Side-chain replacements in a nanobody against an ArsR family regulator

The target is an ArsR family transcriptional regulator from a Candidatus Woesearchaeota archaeon: MINMNFHDEKTLFRTLFGDTPKIRVLEYLLEGRELDHSIGDIAEGAGINRVTLFRMWNEMGKAQIITHTRDIGNAKLYKLNVNNSYVKILVDLFDRIINVDFQEEKLKKKVLVQ

The starting nanobody, numbered sequentially along its chain, is: QVKLQESGGGLVQPGESLTLSCAVSVRTFYILYMGWYRQAPGKQREMVASIPARGRAFYLDSVKGRFTVSRDNTKNTVKLQMNSLKPEDTAIYYCNAYVYTGDRSESYWGQGTQVTVSS

Modelled complex:
Amino acid sequence: MINMNFHDEKTLFRTLFGDTPKIRVLEYLLEGRELDHSIGDIAEGAGINRVTLFRMWNEMGKAQIITHTRDIGNAKLYKLNVNNSYVKILVDLFDRIINVDFQEEKLKKKVLVQ
Amino acid sequence: QVKLQESGGGLVQPGESLTLSCAVSVRTFYILYMGWYRQAPGKQREMVASIPARGRAFYLDSVKGRFTVSRDNTKNTVKLQMNSLKPEDTAIYYCNAYVYTGDRSESYWGQGTQVTVSS
Repeated sequence: MINMNFHDEKTLFRTLFGDTPKIRVLEYLLEGRELDHSIGDIAEGAGINRVTLFRMWNEMGKAQIITHTRDIGNAKLYKLNVNNSYVKILVDLFDRIINVDFQEEKLKKKVLVQ
Repeated sequence: QVKLQESGGGLVQPGESLTLSCAVSVRTFYILYMGWYRQAPGKQREMVASIPARGRAFYLDSVKGRFTVSRDNTKNTVKLQMNSLKPEDTAIYYCNAYVYTGDRSESYWGQGTQVTVSS
């Protein structure tokens, strides 16, 4: 099975910022910020093809949004560059959005059970 | 104040299974992610698995397909099912909670539980 069910339904993050390839990649990197990932894993996890990911990768590297961490065999691994001030703001925003989304899900469940 | 209590570590033979469990005590804060890290002697602590309240879990490449993380949002517990254990999995395993306090996010850690896989 292709992991197309990773956020098959729109998340609040993608609803607010658009469900585009770049936003899907950012969401994957934000959710997996504690691990490094190969290009193949990022493309698969974000549900986009590798050509689309390649087109944005140089720009994200130049903006220091991502950073190279290590090599395993022929694969280069990358992660979100949490030392970048812009990325720190994005992480805080993302965490706040997740918190709001969770609180609203709790309220919906209470209303439906009544 | 956030308190974490791990259980389930032990000594096993290669190929066997263990389940780690962690209860997270928090009164007023939302736990964004729960998960497990490990540290072997002489190595840096590394994330093994992480799971948000909603959405997909993330795994260290070397444990994908063998380990499964799950969480119970009502009880604030996180479990790590470890199957097909290998000597390379020997480490102290730490429970982690990534908590949003209203103005920033912070990680809280358990004391650790030893997992030893020997032939």

All structures and outcomes below are computed by a structural model and remain unverified by measurement.

1. The first mutant is Y98D, in CDR3 of the binder, where the tyrosine hydrogen-bonds to the target's R33 and D95. It ranks worse than the starting design, which remains the running best. The aspartate holds no lasting contact, and the binder's S105 also loses its hydrogen bond to D95. Aspartate is probably too short to reach the tyrosine's partners, and it brings negative charge toward an acidic residue.

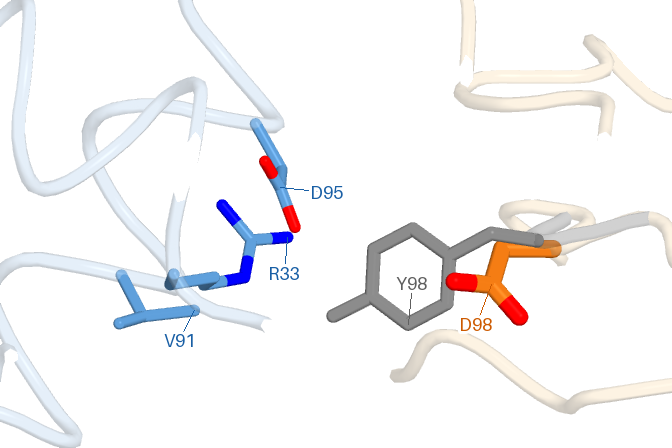
Y98D with target residues R33, V91 and D95; in the close-ups the old side chain is gray, the new one orange and the target's residues blue. Here and below, any dashes link polar atoms that lie close in one sampled model; some don't hold up in repeat predictions, and the text doesn't count them.

2. G102Y adds a ring to CDR3, at a glycine that only grazes the target's R96. The ranking is essentially unchanged, and the glycine stays. The new tyrosine finds no steady partner, although the binder's Y100 now packs against target D95. The added bulk seems to fall outside the interface.

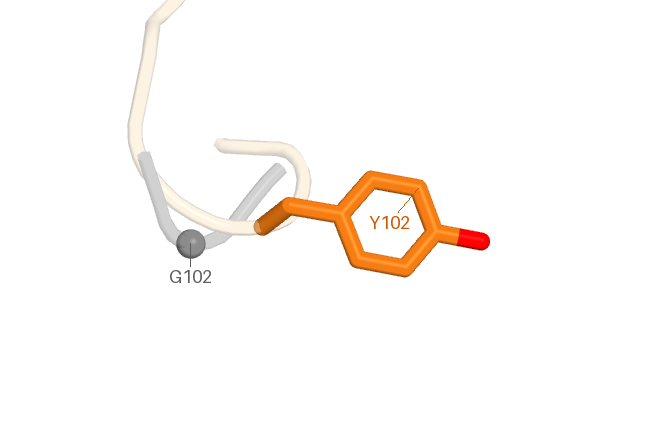
G102Y, with no target residue near enough to be drawn.

3. Y33K+A53V alters a CDR1 tyrosine resting on the target's E31 and a CDR2 alanine resting on its F102. This mutant is superior by the score and becomes the running best. The lysine forms a salt bridge with target E34, despite lying near the like charge of target R33, and the valine still meets F102. The binder's Y30, L32 and Y98 gain packing on target Q103, N99 and D95, respectively, while its R56 loses a hydrogen bond to the backbone of target G45. Either the charge pair or the larger nonpolar side chain could be responsible, since neither is tested alone.

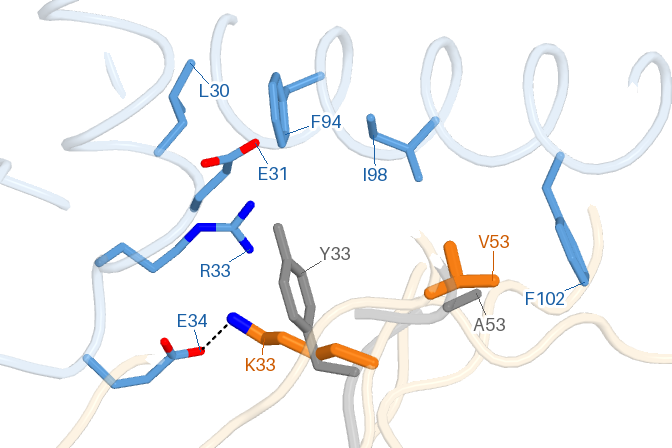
Y33K+A53V with target residues L30, E31, R33, E34, F94, I98 and F102.

4. Y100H replaces a CDR3 tyrosine that hydrogen-bonds to the target's R96 and lies against R96 and N99. The score does not separate it from the running best, so tyrosine is retained. Histidine preserves the packing without the hydrogen bond, and the binder's R56 regains its bond to the target's G45 backbone. A ring covering this helical surface may matter more than the hydroxyl.

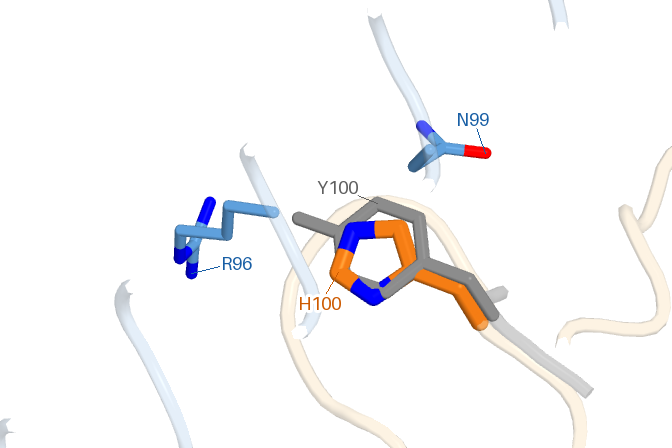
Y100H with target residues R96 and N99.

5. F58I concerns the CDR2 phenylalanine that sits against the target's Y28, E31, G32 and H37. The mutant ranks far worse and is dropped. The model cannot place it on the target with confidence, so no new contacts can be described. A flat ring probably fits the surface over G32, which has no side chain, in a way that branched isoleucine cannot, although both are hydrophobic.

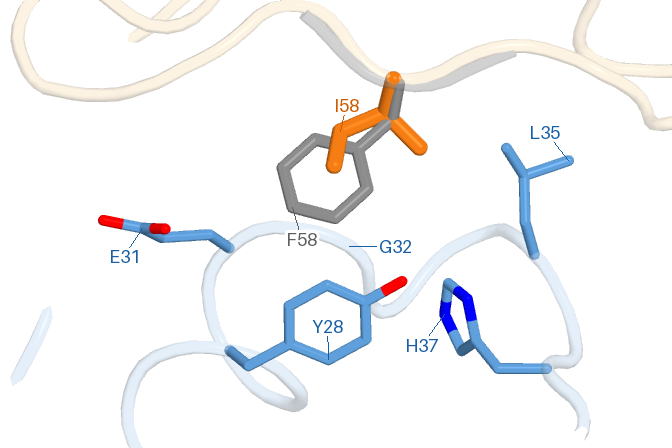
F58I, laid onto the earlier design's pose, with target residues Y28, E31, G32, L35 and H37.

6. L32V+F58Y shortens a CDR1 leucine that contacts the target's D95, I98 and N99, and adds a hydroxyl to the ring lying on target Y28, E31, G32 and H37. By the score it is far inferior, and neither replacement is kept. Again no reliable binding geometry emerges. The hydroxyl may crowd the site, or valine may fall short of the helix; the pair does not distinguish these possibilities.

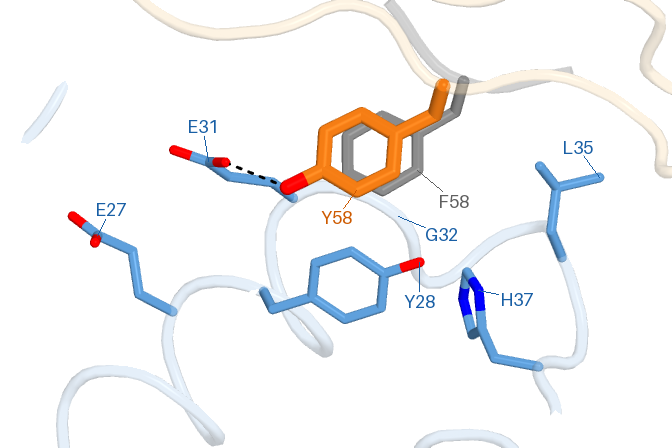
F58Y with target residues E27, Y28, E31, G32, L35 and H37.

7. R56L removes the charge from a CDR2 residue that leans on the target's F6. It ranks level with the running best, which keeps its arginine. Leucine packs instead against I2, near the target's N terminus. One nonpolar contact apparently substitutes for another, suggesting that the charge is dispensable here.

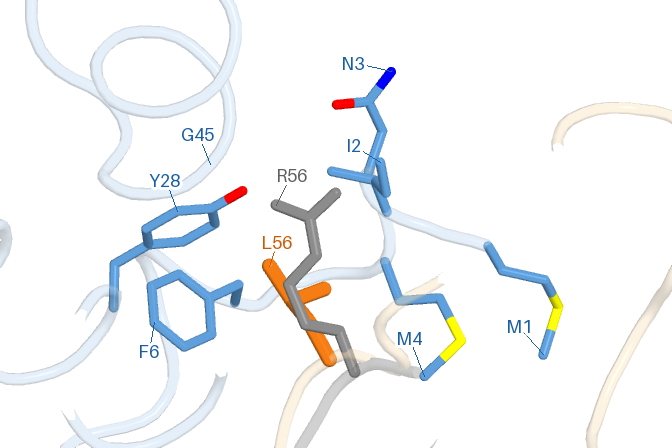
R56L with target residues M1, I2, N3, M4, F6, Y28 and G45.

8. In D103S, the residue replaced is a CDR3 aspartate in marginal contact with the target's R96. The ranking hardly moves, and the replacement is not adopted. Serine shows a backbone hydrogen bond to R96, while the binder's R56 slips off target F6. The carboxylate seems to contribute little, even with an arginine nearby.

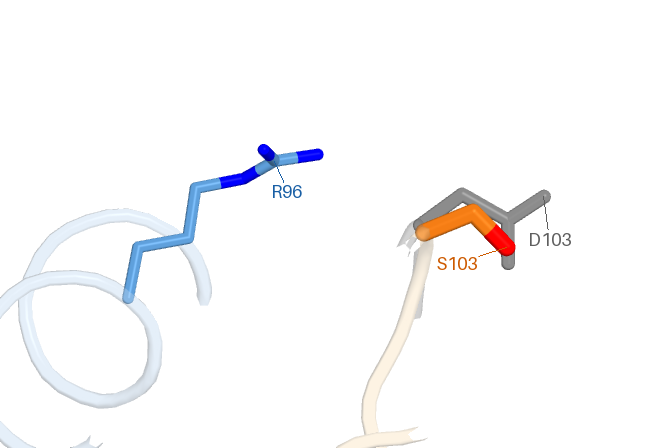
D103S with target residue R96.

9. P52G replaces a CDR2 proline that has no persistent contact with the target. The mutant ranks better and is carried forward as the running best. Glycine makes no contact either, but its neighbors adjust. The binder's R54 leaves its salt bridges with target D101 and E105 and hydrogen-bonds to the backbone of target F6. The binder's Y30 gains packing on target K106, and its K33 on target E34. Removing the proline ring probably frees the loop to settle into a better-fitting conformation.

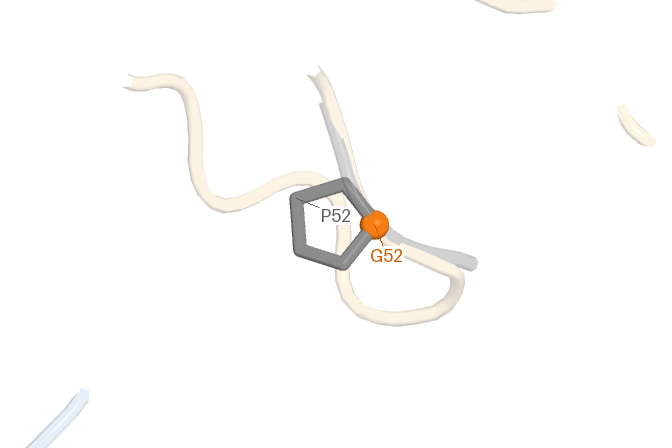
P52G, with no target residue close enough to be shown.

10. G55M+F58R changes a CDR2 glycine that brushes the target's F6, together with the phenylalanine on target Y28, E31, G32 and H37. It is far inferior by the score and is discarded. Methionine reaches target E31 and F94. Arginine packs on Y28, E31 and G32, bonds to the Y28 backbone and pairs with E31, but misses H37. The binder's R54 abandons target F6 and E9 for D101, and its K33 loses packing on target E34. The new contacts apparently fail to repay the lost ring and the disturbed loop, though the blame cannot be divided.

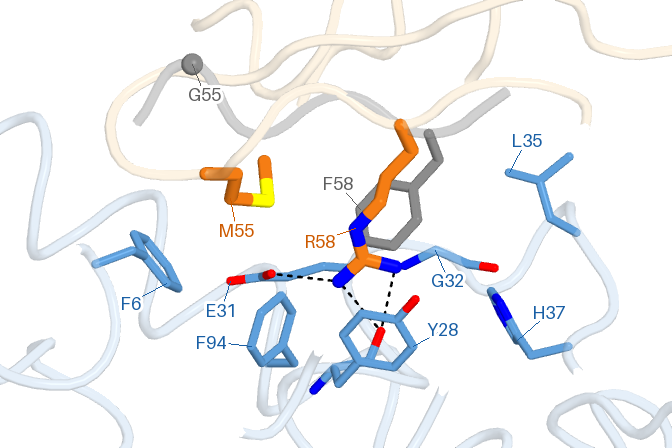
G55M+F58R with target residues F6, Y28, E31, G32, L35, H37 and F94.

11. V53T+R54S puts small hydroxyl-bearing residues into CDR2. The valine rests on the target's F102. The arginine bonds to the target's F6 backbone, packs on F6 and T11, and forms salt bridges with E9 and E31, close to the positive R14. This mutant ranks worse, leaving the running best in place. Threonine only skims target I98, and serine target E31. The binder's R56 picks up packing on E31, but its Y30 loses target K106. The lost nonpolar contact and the lost charge pairs are both plausible causes.

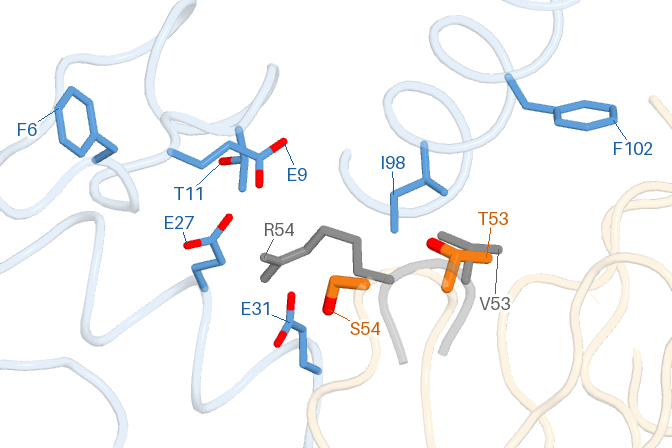
V53T+R54S with target residues F6, E9, T11, E27, E31, I98 and F102.

12. I31V trims a CDR1 isoleucine that makes only glancing contact with the target's F102. The two designs rank about equally, and isoleucine stays. Valine has no regular contact with the target, so the missing methyl group was probably doing little.

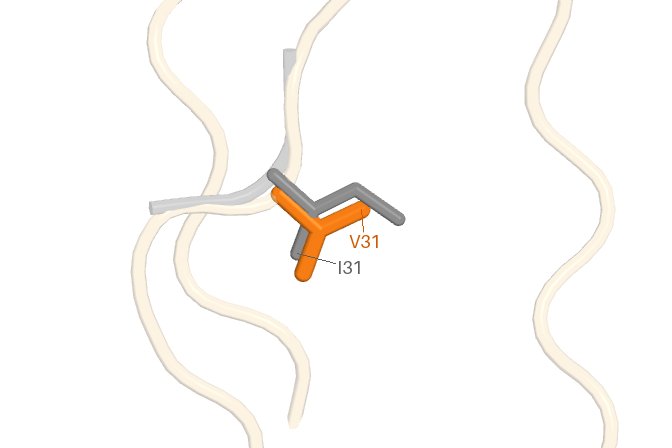
I31V, with no target residue within drawing range.

13. V99I enlarges a CDR3 valine that holds no steady contact with the target. The outcome is a near tie, and the running best stands. Isoleucine likewise finds no partner, and the binder's R56 loses packing on target Y28. Although it lies between the contacting tyrosines 98 and 100, this side chain appears to take no direct part in recognition.

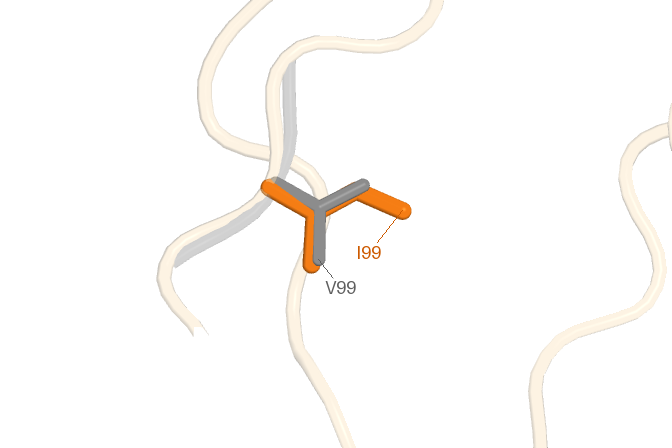
V99I, with no target residue near enough to appear.

14. F58L+D103N replaces the CDR2 ring on the target's Y28, E31, G32 and H37, and the CDR3 aspartate whose backbone now bonds to target R96. The mutant ranks far worse and is set aside. Asparagine retains the backbone bond, whereas leucine keeps Y28 and E31 but loses G32 and H37. The binder's R54 releases the target's F6 backbone, its K33 loses packing on E34, and its R56 shifts from Y28 to E31. Leucine is the likelier cause, given the earlier results with F58I and D103S, but it is not isolated here.

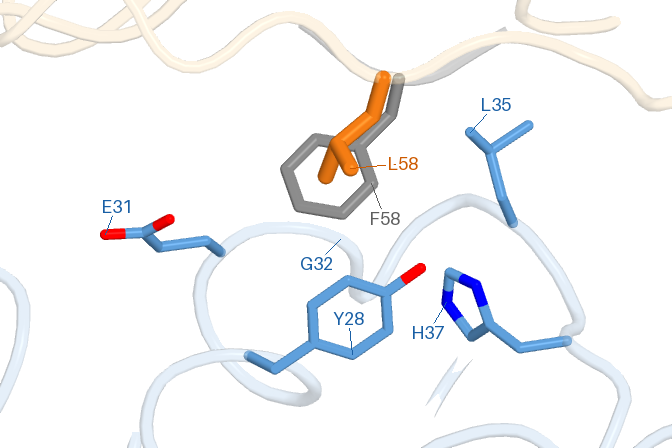
F58L with target residues Y28, E31, G32, L35 and H37.

15. D103E lengthens the same CDR3 aspartate, whose link to the target's R96 runs through the backbone. It is neither superior nor inferior by the score, and aspartate is kept. Glutamate makes the same bond and adds no salt bridge. A main-chain interaction would explain why the side chain matters so little.

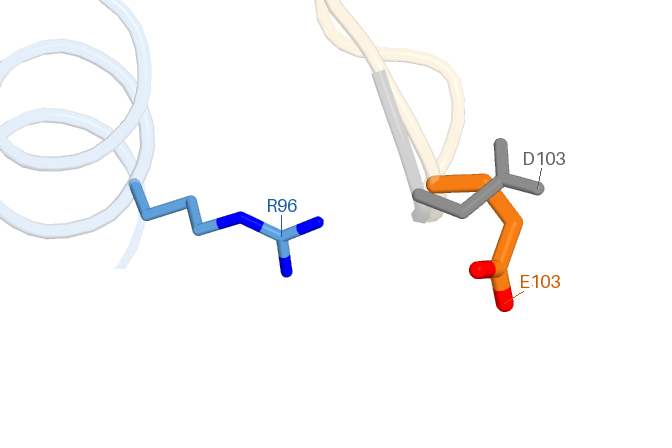
D103E with target residue R96.

16. R54N+G55T replaces the CDR2 arginine that engages the target's F6, E9, T11 and E31, and the adjacent glycine that lightly touches F6. The result is inferior by the score, so both original residues remain. Asparagine retains only packing on F6, and threonine scarcely reaches that residue. The binder's Y30 trades target K106 for N99. As with serine at position 54, a short neutral side chain probably cannot stand in for arginine's reach and charge, although the loss of glycine may also contribute.

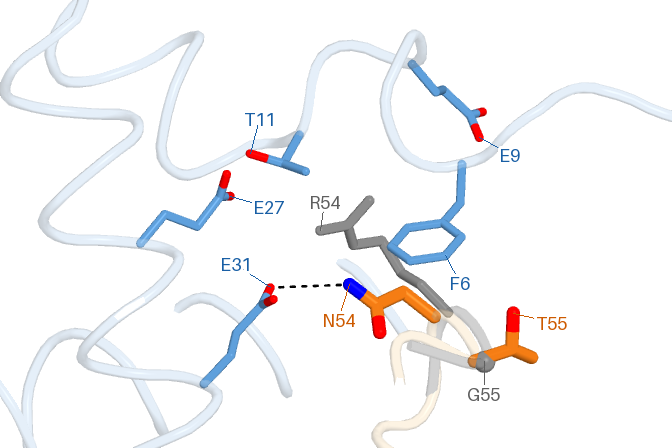
R54N+G55T with target residues F6, E9, T11, E27 and E31.

17. Y30N exchanges a CDR1 tyrosine packed against the target's F102, Q103 and K106 for a small amide. It ranks better and takes over as the running best. Asparagine still contacts F102 and now hydrogen-bonds to target N99, Q103 and K106. This face of the helix is largely polar, and a compact group that both donates and accepts hydrogen bonds probably complements it better than a large ring.

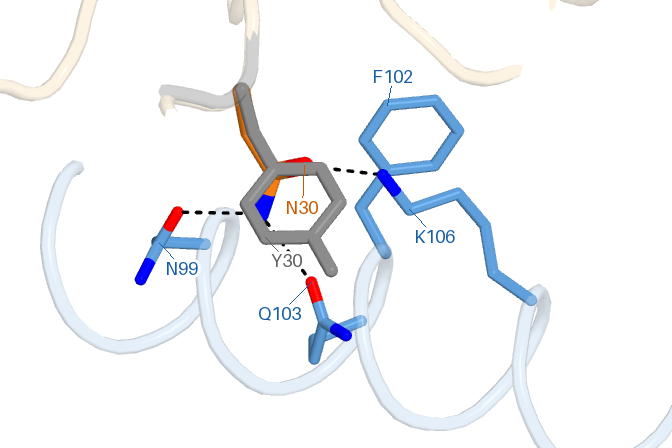
Y30N with target residues N99, F102, Q103 and K106.

18. L32I moves the branch point of the CDR1 leucine lying on the target's D95, I98 and N99. No real difference in rank follows, and leucine is retained. Isoleucine covers the same residues, and the binder's V53 gains packing on I98. The binder's R54 exchanges its salt bridge with target E31 for one with D101 and moves away from R14. The site seems to accept either shape at this size.

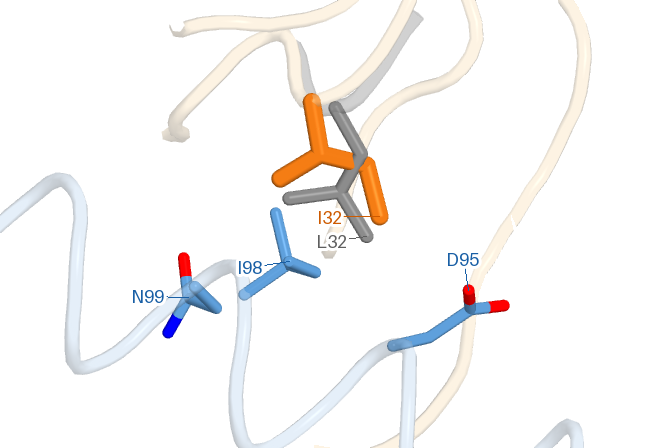
L32I with target residues D95, I98 and N99.

The best design overall carries Y30N+Y33K+P52G+A53V. It ranks far better than the starting nanobody, and its interface is predicted with confidence.

Its sequence is: QVKLQESGGGLVQPGESLTLSCAVSVRTFNILKMGWYRQAPGKQREMVASIGVRGRAFYLDSVKGRFTVSRDNTKNTVKLQMNSLKPEDTAIYYCNAYVYTGDRSESYWGQGTQVTVSS

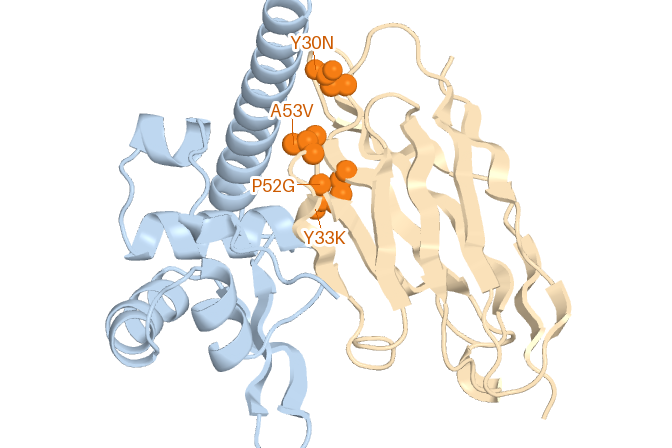
The whole final complex, with the target pale blue, the binder pale orange and the side chains that differ from the start as orange spheres.

The predictions favor, above all, phenylalanine at binder position 58, lying across the target's Y28, E31, G32 and H37. Every mutant lacking it ranks far worse, although only isoleucine is tested alone. Around the target's acidic residues they favor long cationic side chains: binder K33 toward E34, and binder R54 toward E9 and E31, each inferred from paired replacements. Glycine is preferred to proline at binder position 52, probably for the freedom it gives CDR2.

Along the target helix from D95 to K106, the preferred chemistry follows the surface. The binder's N30 supplies hydrogen bonds to the polar residues, leucine or isoleucine at its position 32 covers target I98, and its V53 meets target F102. Its Y98 bonds to target R33 and D95, and tyrosine or histidine at its position 100 covers target R96 and N99. The replacements tried at binder positions 31, 56, 99, 102 and 103 make little difference on their own. The predictions argue against replacing the binder's F58, putting aspartate at its position 98, or shortening its R54 to a neutral residue.